# A Nanobody Against Ribosomal Protein uS17, Change by Change

A glutamate on a β-strand, with arginines close by in the chain and two methionines nearby, was the most distinctive residue of this site. It belonged to uS17, a protein of the small ribosomal subunit from the Patescibacteria group, and the binder was a 117-residue nanobody. All structures and binding effects here were model predictions, and experiments might show otherwise.

Target sequence: MTTTNSSKRTDVRRSLIGTVTSNAMAKTIVVRVERMVQHPKYGKTYMVSKKYKAHDAEGKARLGDVVEIQETRPLSADKRWRYIKTITENK

Starting nanobody: QVQLQESGGGLVQAGGSLRLSCAASGSIGYTYRVGWYRQAPGKQRELVAVILVTRSQYADSVKGRFTISRDNAKNTVYLQMDSLRPEDTAVYYCNAKKYTRLDKSYWGQGTQVTVSS

In silico complex, binder last:
């Protein structure tokens, strides 16, 4: 399972789960991630979303899939995440 | 489609515990985001807890006291409510939303939770 330096770095890397909203760019997907936030003034709690660019070197992720992405060292100015796996395929 | 049925509400003294259940008629495994909302009299419905694929998130007002969990074999999501306070009094609703269909959202009928001082 862990045969490399992965144990030294897994403590600082975050994972996110979201839906692929674009895979038009080569080796790059856009993933929409939802999270709960509380309104600072009114106190209401609601869901918001944010889009993340992730590297998908093998082109495994398809539009509409629910995927896991993981934080990585910057691959470009705006690409700091990588595709890990598909959780649920879009049907 | 998915039908949701809440249960487990009731009257409890402050400091007590209740466990709410949200049973689904269809599979609500990892393809759905499931959340618990509550609506107190005269207030708007508010999101209290949500369970994503492997992660749970909570409103600040319930962190440390409420725990959301999922049993996929039973198609059921639970809300364990500990250290209940009178301000937790509300009708609690279960909501399921499919990740791949943002326009598909399902609600239960609600279950009343009343916390007496």

Residues were numbered sequentially along each chain, without an antibody numbering scheme. Each trial altered the template, meaning the best design up to that point.

## Trial 1: R33L

Binder R33, in CDR1, formed a salt bridge with target E34 and lay against target M47. The R33L variant was predicted to bind worse, and it settled into no reliable pose. Leucine could offer methionine a greasy surface but had no charge for the glutamate, which probably explained the loss.

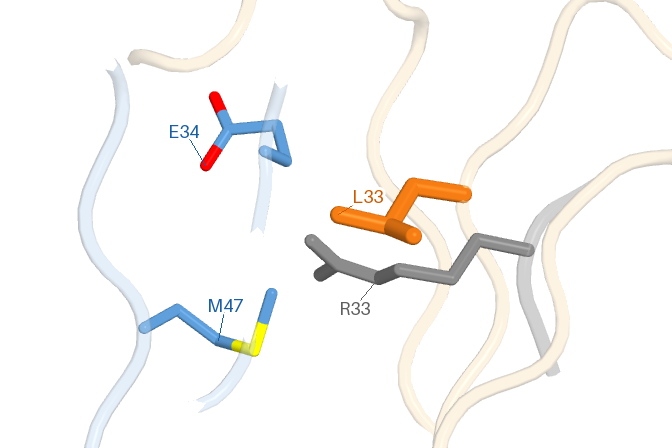
R33L beside target E34 and M47, with the old side chain gray, the new one orange and target residues blue. Each close-up shows one of several predicted models, with close polar atoms joined by dashes; the discussion ignores those that don't recur across predictions.

## Trial 2: T31H and Q57W

Binder T31 touched target T88, while Q57 in CDR2 rested on target R35 and M36 and hydrogen-bonded to the M36 backbone. Predicted binding after T31H and Q57W was weaker. No dependable arrangement emerged. Both replacements were bulkier, and tryptophan lacked glutamine's amide, but either change could have been responsible.

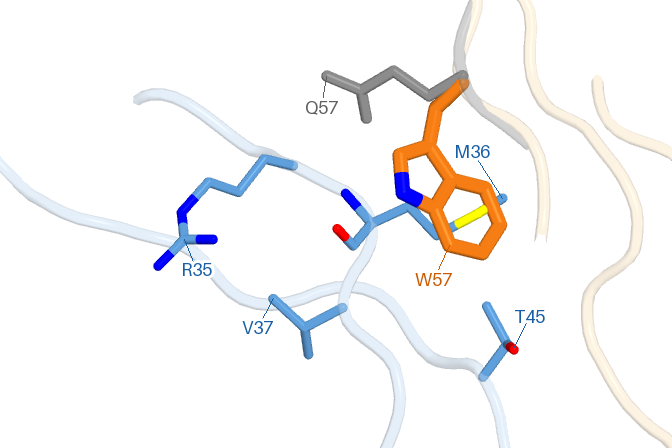
Q57W laid onto the earlier design's pose, with target R35, M36, V37 and T45.

## Trial 3: Y30N and L102D

Binder Y30 grazed target I87 and T88, and L102 in CDR3 leaned on target R32. In simulations, the variant with Y30N and L102D was predicted to bind about as favorably as the template, which was retained. N30 hydrogen-bonded to T88. D102 found no steady partner, although neighboring binder D103 formed a salt bridge with R32. The new polar contacts may merely have offset lost packing, including that of binder Q57 on target R35.

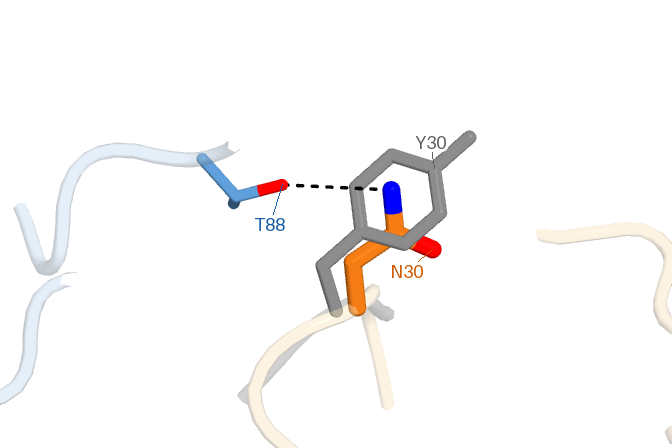
Y30N near target T88, with the old binder laid onto the new pose.

## Trial 4: Y99V and T100L

In CDR3, binder Y99 only brushed target T19, R32, E34 and V66, and T100 brushed target G64 and N90. Together, Y99V and T100L were expected to strengthen the complex, and the variant became the template. V99 packed against T19 and made a backbone hydrogen bond to R32, while L100 covered T19 and G64. Binder Q57 also gained a hydrogen bond to the E34 backbone. Aliphatic side chains apparently seated the loop more closely on the strands, though the credit belonged to the pair.

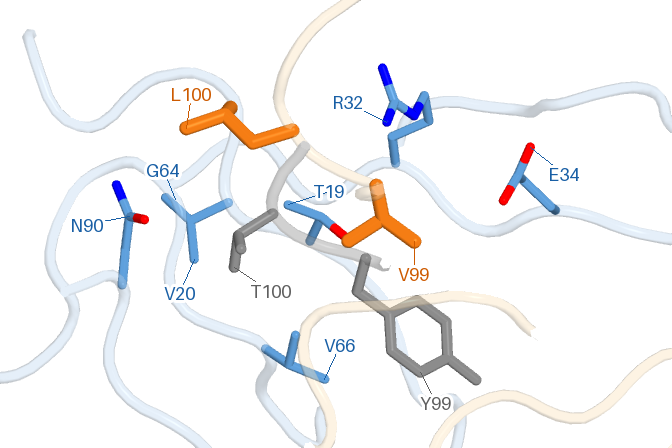
Y99V and T100L among target T19, R32, E34, G64, V66 and N90.

## Trial 5: Y30F

Binder Y30 now lay against target I87 and T88. For Y30F the computed verdict was neutral, and tyrosine stayed. Phenylalanine held on to T88 alone, while binder D60 recovered an earlier contact with target Q38. The tyrosine hydroxyl seemed to contribute little.

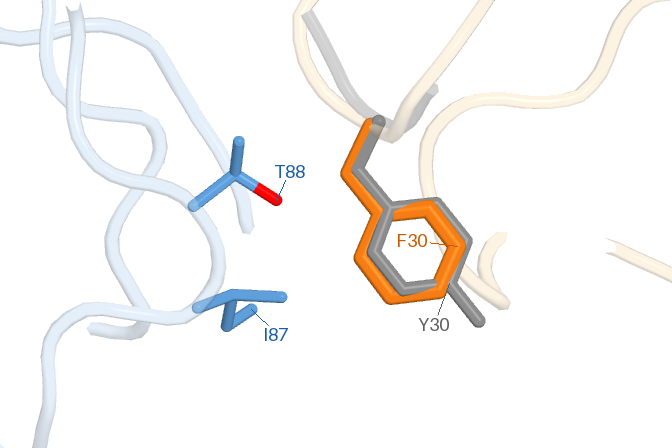
Y30F beside target I87 and T88.

## Trial 6: R55H and A59G

In CDR2, binder R55 skimmed target S15, L16 and I17, and A59 skimmed target M36 and T45. The variant with R55H and A59G was predicted to bind about the same and was not kept. H55 settled against I17, and G59 remained as marginal as alanine. The added contact may have been balanced by two that disappeared, binder Y30 on target I87 and binder L100 on target T19.

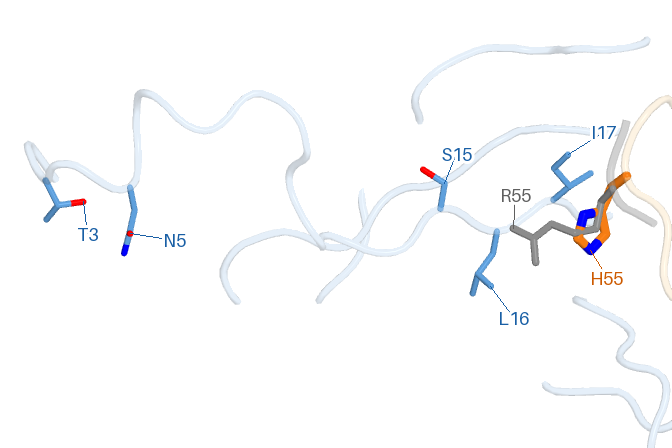
R55H near target S15, L16 and I17.

## Trial 7: A59I

Binder A59 made only glancing contact with target M36 and T45. Modelled binding after A59I was weaker. Isoleucine reached target Q38 and T45, but binder L47 left target Y46, and binder Q57 lost its hydrogen bond to the E34 backbone. The branched side chain probably wedged its neighbors away, consistent with the earlier tolerance of glycine.

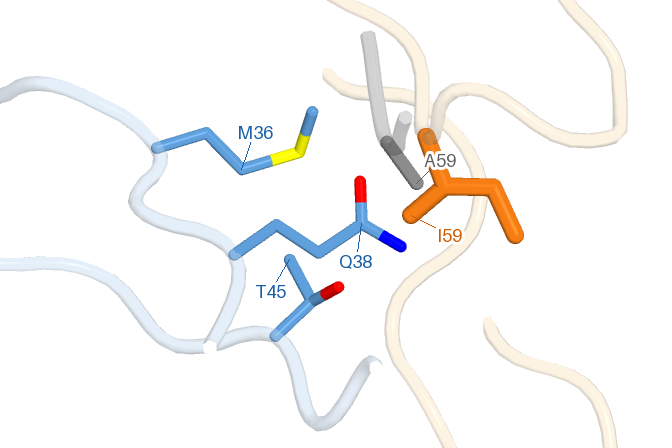
A59I with target M36, Q38 and T45.

## Trial 8: Y30S

The ring of binder Y30 rested on target I87 and T88. In simulations, the Y30S variant was predicted to bind more favorably than the template, and it took the template's place. Serine touched only T88, and binder L100 slipped off target T19, but binder L52 gained packing on target V66. A very small side chain may have let the neighboring CDR2 settle closer.

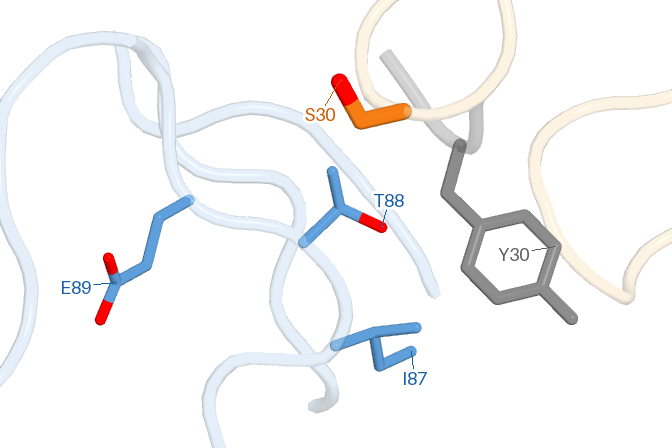
Y30S beside target I87, T88 and E89.

## Trial 9: L52V

Binder L52, in CDR2, lay on target V66. L52V was expected to weaken the complex greatly. Valine lost V66 and scarcely reached target E34, and binder R55 gave up a hydrogen bond to the E34 backbone. Leucine's extra length was probably needed to span the gap to this hydrophobic spot.

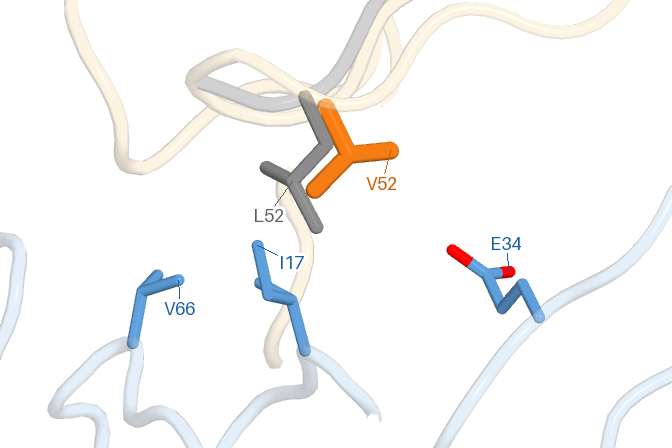
L52V among target I17, E34 and V66.

## Trial 10: S30D

Binder S30 sat against target T88. The computed verdict on S30D was a loss. Aspartate kept that contact and added a hydrogen bond to T88, yet the bond from binder R55 to the target's E34 backbone vanished. A carboxylate is costly to strip of water, and proximity to target E89 may also have counted against it.

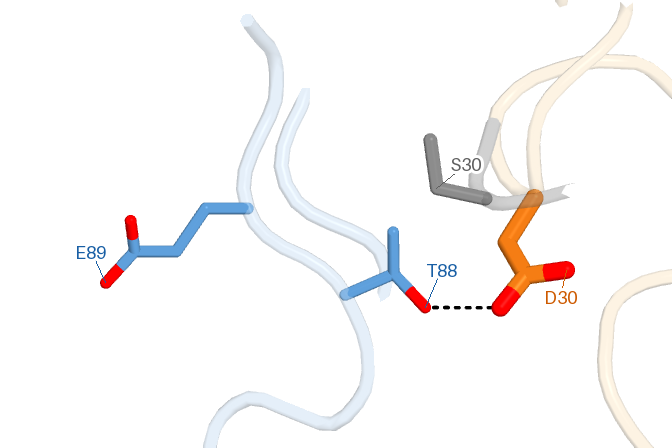
S30D near target T88 and E89.

## Trial 11: R33I

Binder R33 lay along target E34 and M47, pairing its charge with the glutamate. The R33I variant was predicted to bind far worse, and the model could not place it with confidence. As with leucine, a shorter hydrocarbon seemed unable to replace a side chain that supplied both packing and a salt bridge.

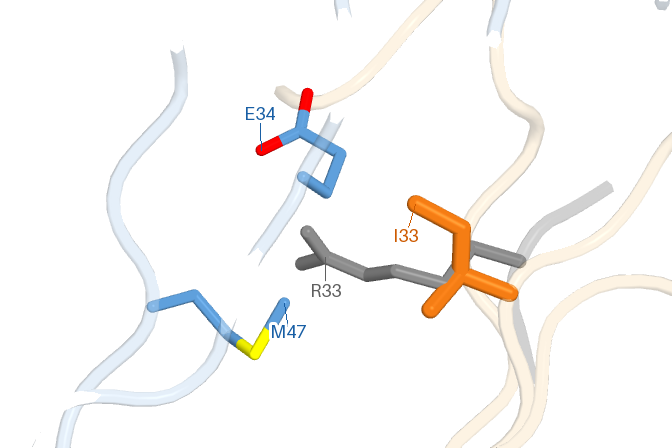
R33I beside target E34 and M47.

## Trial 12: L100G and L102I

Binder L100 touched target L63 and G64, and L102 touched target R32. Predicted binding after L100G and L102I was about the same, so both leucines remained. G100 grazed target T21 and R32, and I102 had no lasting contact. Binder K97 gained a salt bridge with target E34 but approached the like charge of R32, and binder V99 traded its backbone hydrogen bond to R32 for packing. Binder Q57 lost its bond to E34. The loop apparently rearranged, with gains and losses cancelling.

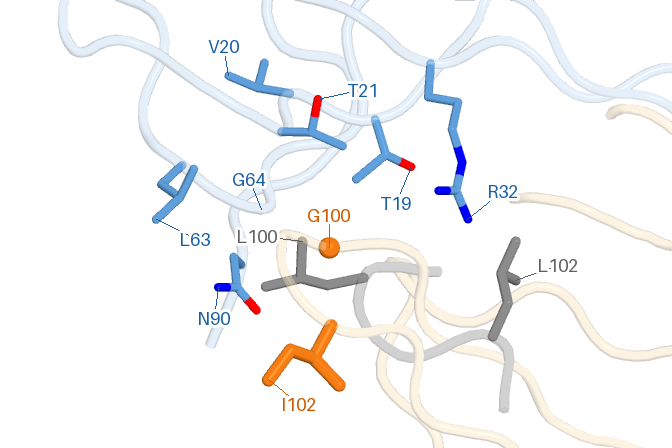
L100G and L102I with target T21, R32, L63 and G64.

## Trial 13: V99Q

Binder V99 packed against target T19 and made a backbone hydrogen bond to target R32. In simulations, the V99Q variant was predicted to bind far less favorably than the template. Glutamine preserved both contacts and added a hydrogen bond to T19, but binder L52 left target V66 and binder Q57 lost the E34 backbone. The longer, polar side chain probably disturbed the fit of CDR2.

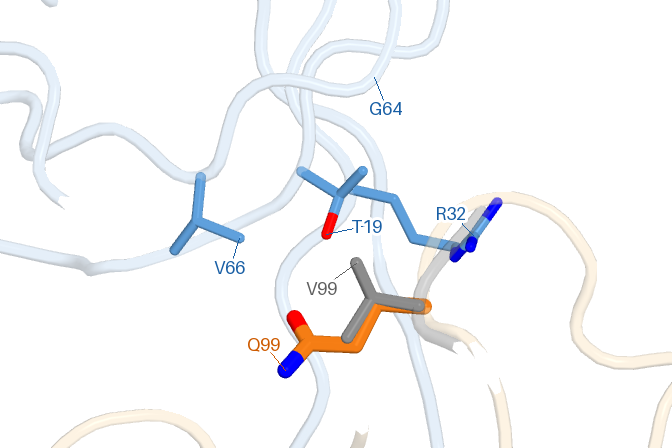
V99Q among target T19, R32, G64 and V66.

## Trial 14: R33L and L52V

Binder R33 engaged target E34 and M47, and binder L52 engaged target V66. Combining R33L and L52V was expected to weaken the complex severely. No credible pose was found. Each change had been unfavorable alone, and nothing suggested that one compensated for the other.

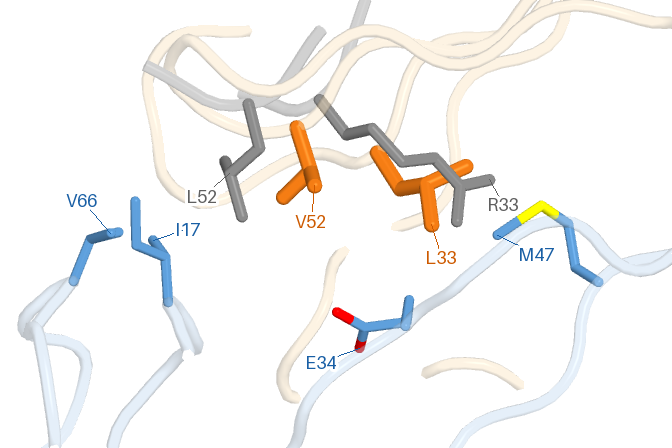
R33L and L52V with target I17, E34, M47 and V66.

## Trial 15: Y32F

Binder Y32, in CDR1, had no steady contact with the target. The computed verdict on Y32F was a gain, and the variant became the template. Phenylalanine made no steady contact either, but binder V99 gained packing on target R32 and E34, and binder T31 took over from S30 against target T88. No direct contact explained the result, though removing the hydroxyl may have adjusted how the loops sat.

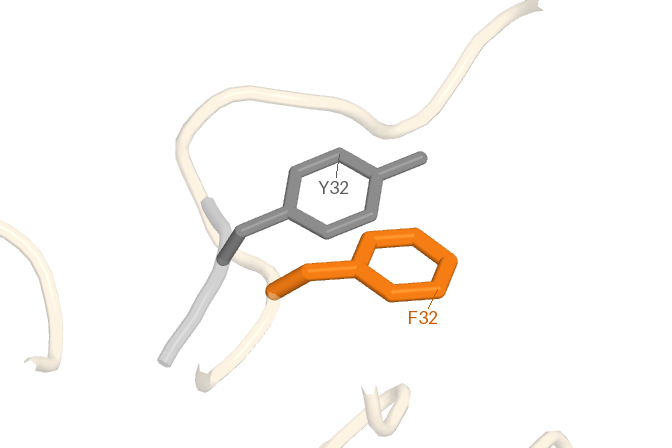
Y32F, with no target residue close enough to be drawn.

## Trial 16: V50W

Binder V50 rested against target M36 and M47. The V50W variant was predicted to bind far worse. Tryptophan touched both methionines and E34 as well, but binder L47 lost target Y46, binder V99 lost its packing on target R32, and binder Q57 lost the E34 backbone. The large ring probably propped the surfaces apart.

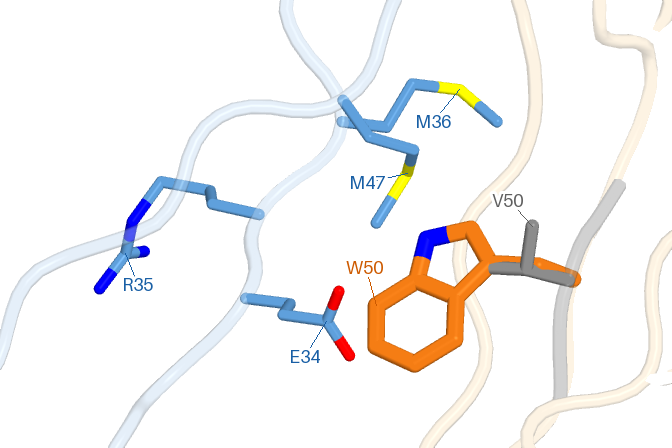
V50W among target E34, R35, M36 and M47.

## Trial 17: V50I

V50I added a single carbon to the binder valine that met target M36 and M47. Modelled binding after this change was much weaker. Isoleucine kept both methionines, yet binder V99 lost packing on target R32 and E34, and binder L100 left target T21. Taken with tryptophan, this suggested a space with no room beyond valine.

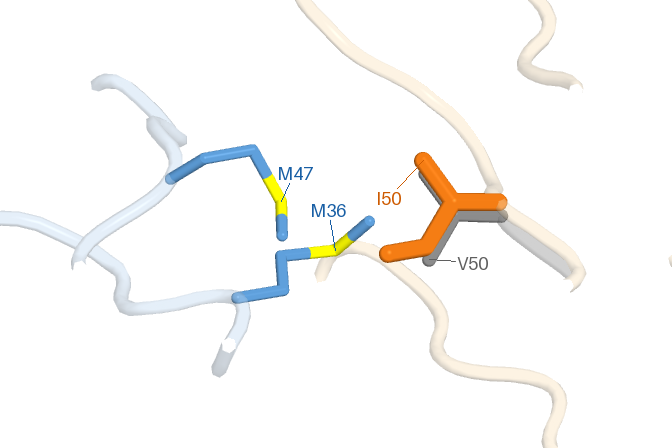
V50I against target M36 and M47.

## Trial 18: L100T

Binder L100 covered target T21, L63 and G64 and made a backbone hydrogen bond to target R32. In simulations, the L100T variant was predicted to bind less favorably than the template. Threonine retained only G64, and binder L52 and V53 both left target V66. A short, branched, polar residue seemingly matched neither leucine's reach nor the flexibility that may have let glycine adapt in its paired trial.

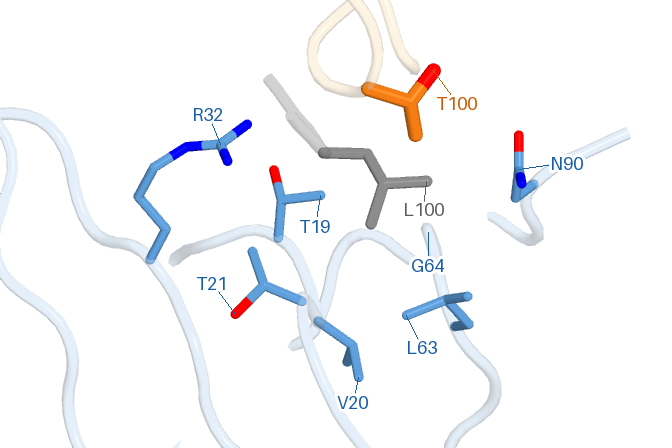
L100T near target T21, R32, L63 and G64.

## Trial 19: L100R

Binder L100 spanned target T21, L63 and G64, its backbone bonded to target R32. L100R was expected to weaken the complex greatly. Arginine abandoned those contacts to lie on target N90 and hydrogen-bond with it. Binder T31 lost target V66 and N90, and binder V99 lost its packing on R32. A long, charged side chain probably suited neither the small nonpolar patch nor the nearby target arginine.

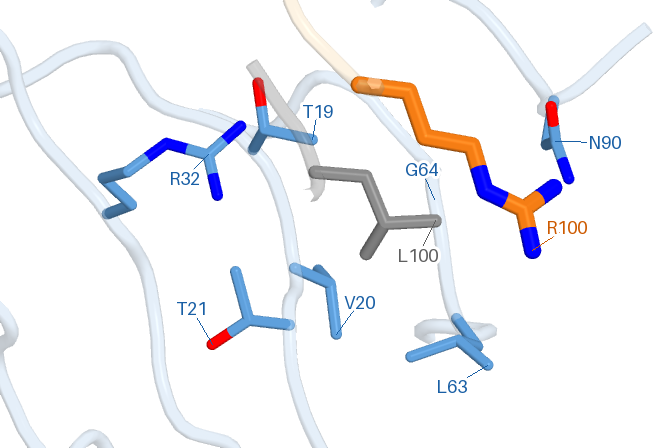
L100R with target T21, R32, L63, G64 and N90.

## What the target asked of a binder

The best design came from trial 15 and carried Y30S, Y32F, Y99V and T100L. It was predicted to bind far better than the starting nanobody, with a confidently modelled interface.

Final nanobody: QVQLQESGGGLVQAGGSLRLSCAASGSIGSTFRVGWYRQAPGKQRELVAVILVTRSQYADSVKGRFTISRDNAKNTVYLQMDSLRPEDTAVYYCNAKKVLRLDKSYWGQGTQVTVSS

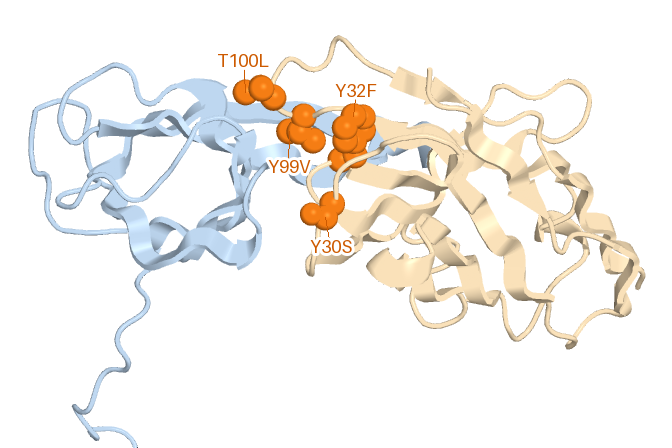
The whole final complex, with the target pale blue, the binder pale orange and side chains that differ from the start as orange spheres.

The predictions favored a salt bridge surrounded by closely fitted nonpolar groups. Binder position 33 called for arginine against target E34 and M47. Position 50 needed the compact valine against target M36 and M47, beside binder L47, while position 52 needed leucine's reach to target V66. In CDR3, valine at 99 and leucine at 100 suited the surface around target T19, T21, R32, L63 and G64, although glycine at 100 was tolerated alongside L102I. Binder R55 and Q57 added hydrogen bonds to the target backbone, but neither was tested alone.

At the margins, the predictions favored serine at binder position 30, phenylalanine at 32 and a small residue at 59. They disfavored aliphatic replacements at 33, extra bulk at 50 or 59, shortening at 52, aspartate at 30, glutamine at 99, and threonine or arginine at 100. A new hydrogen bond or a larger local contact was repeatedly a poor bargain when it cost the fit elsewhere.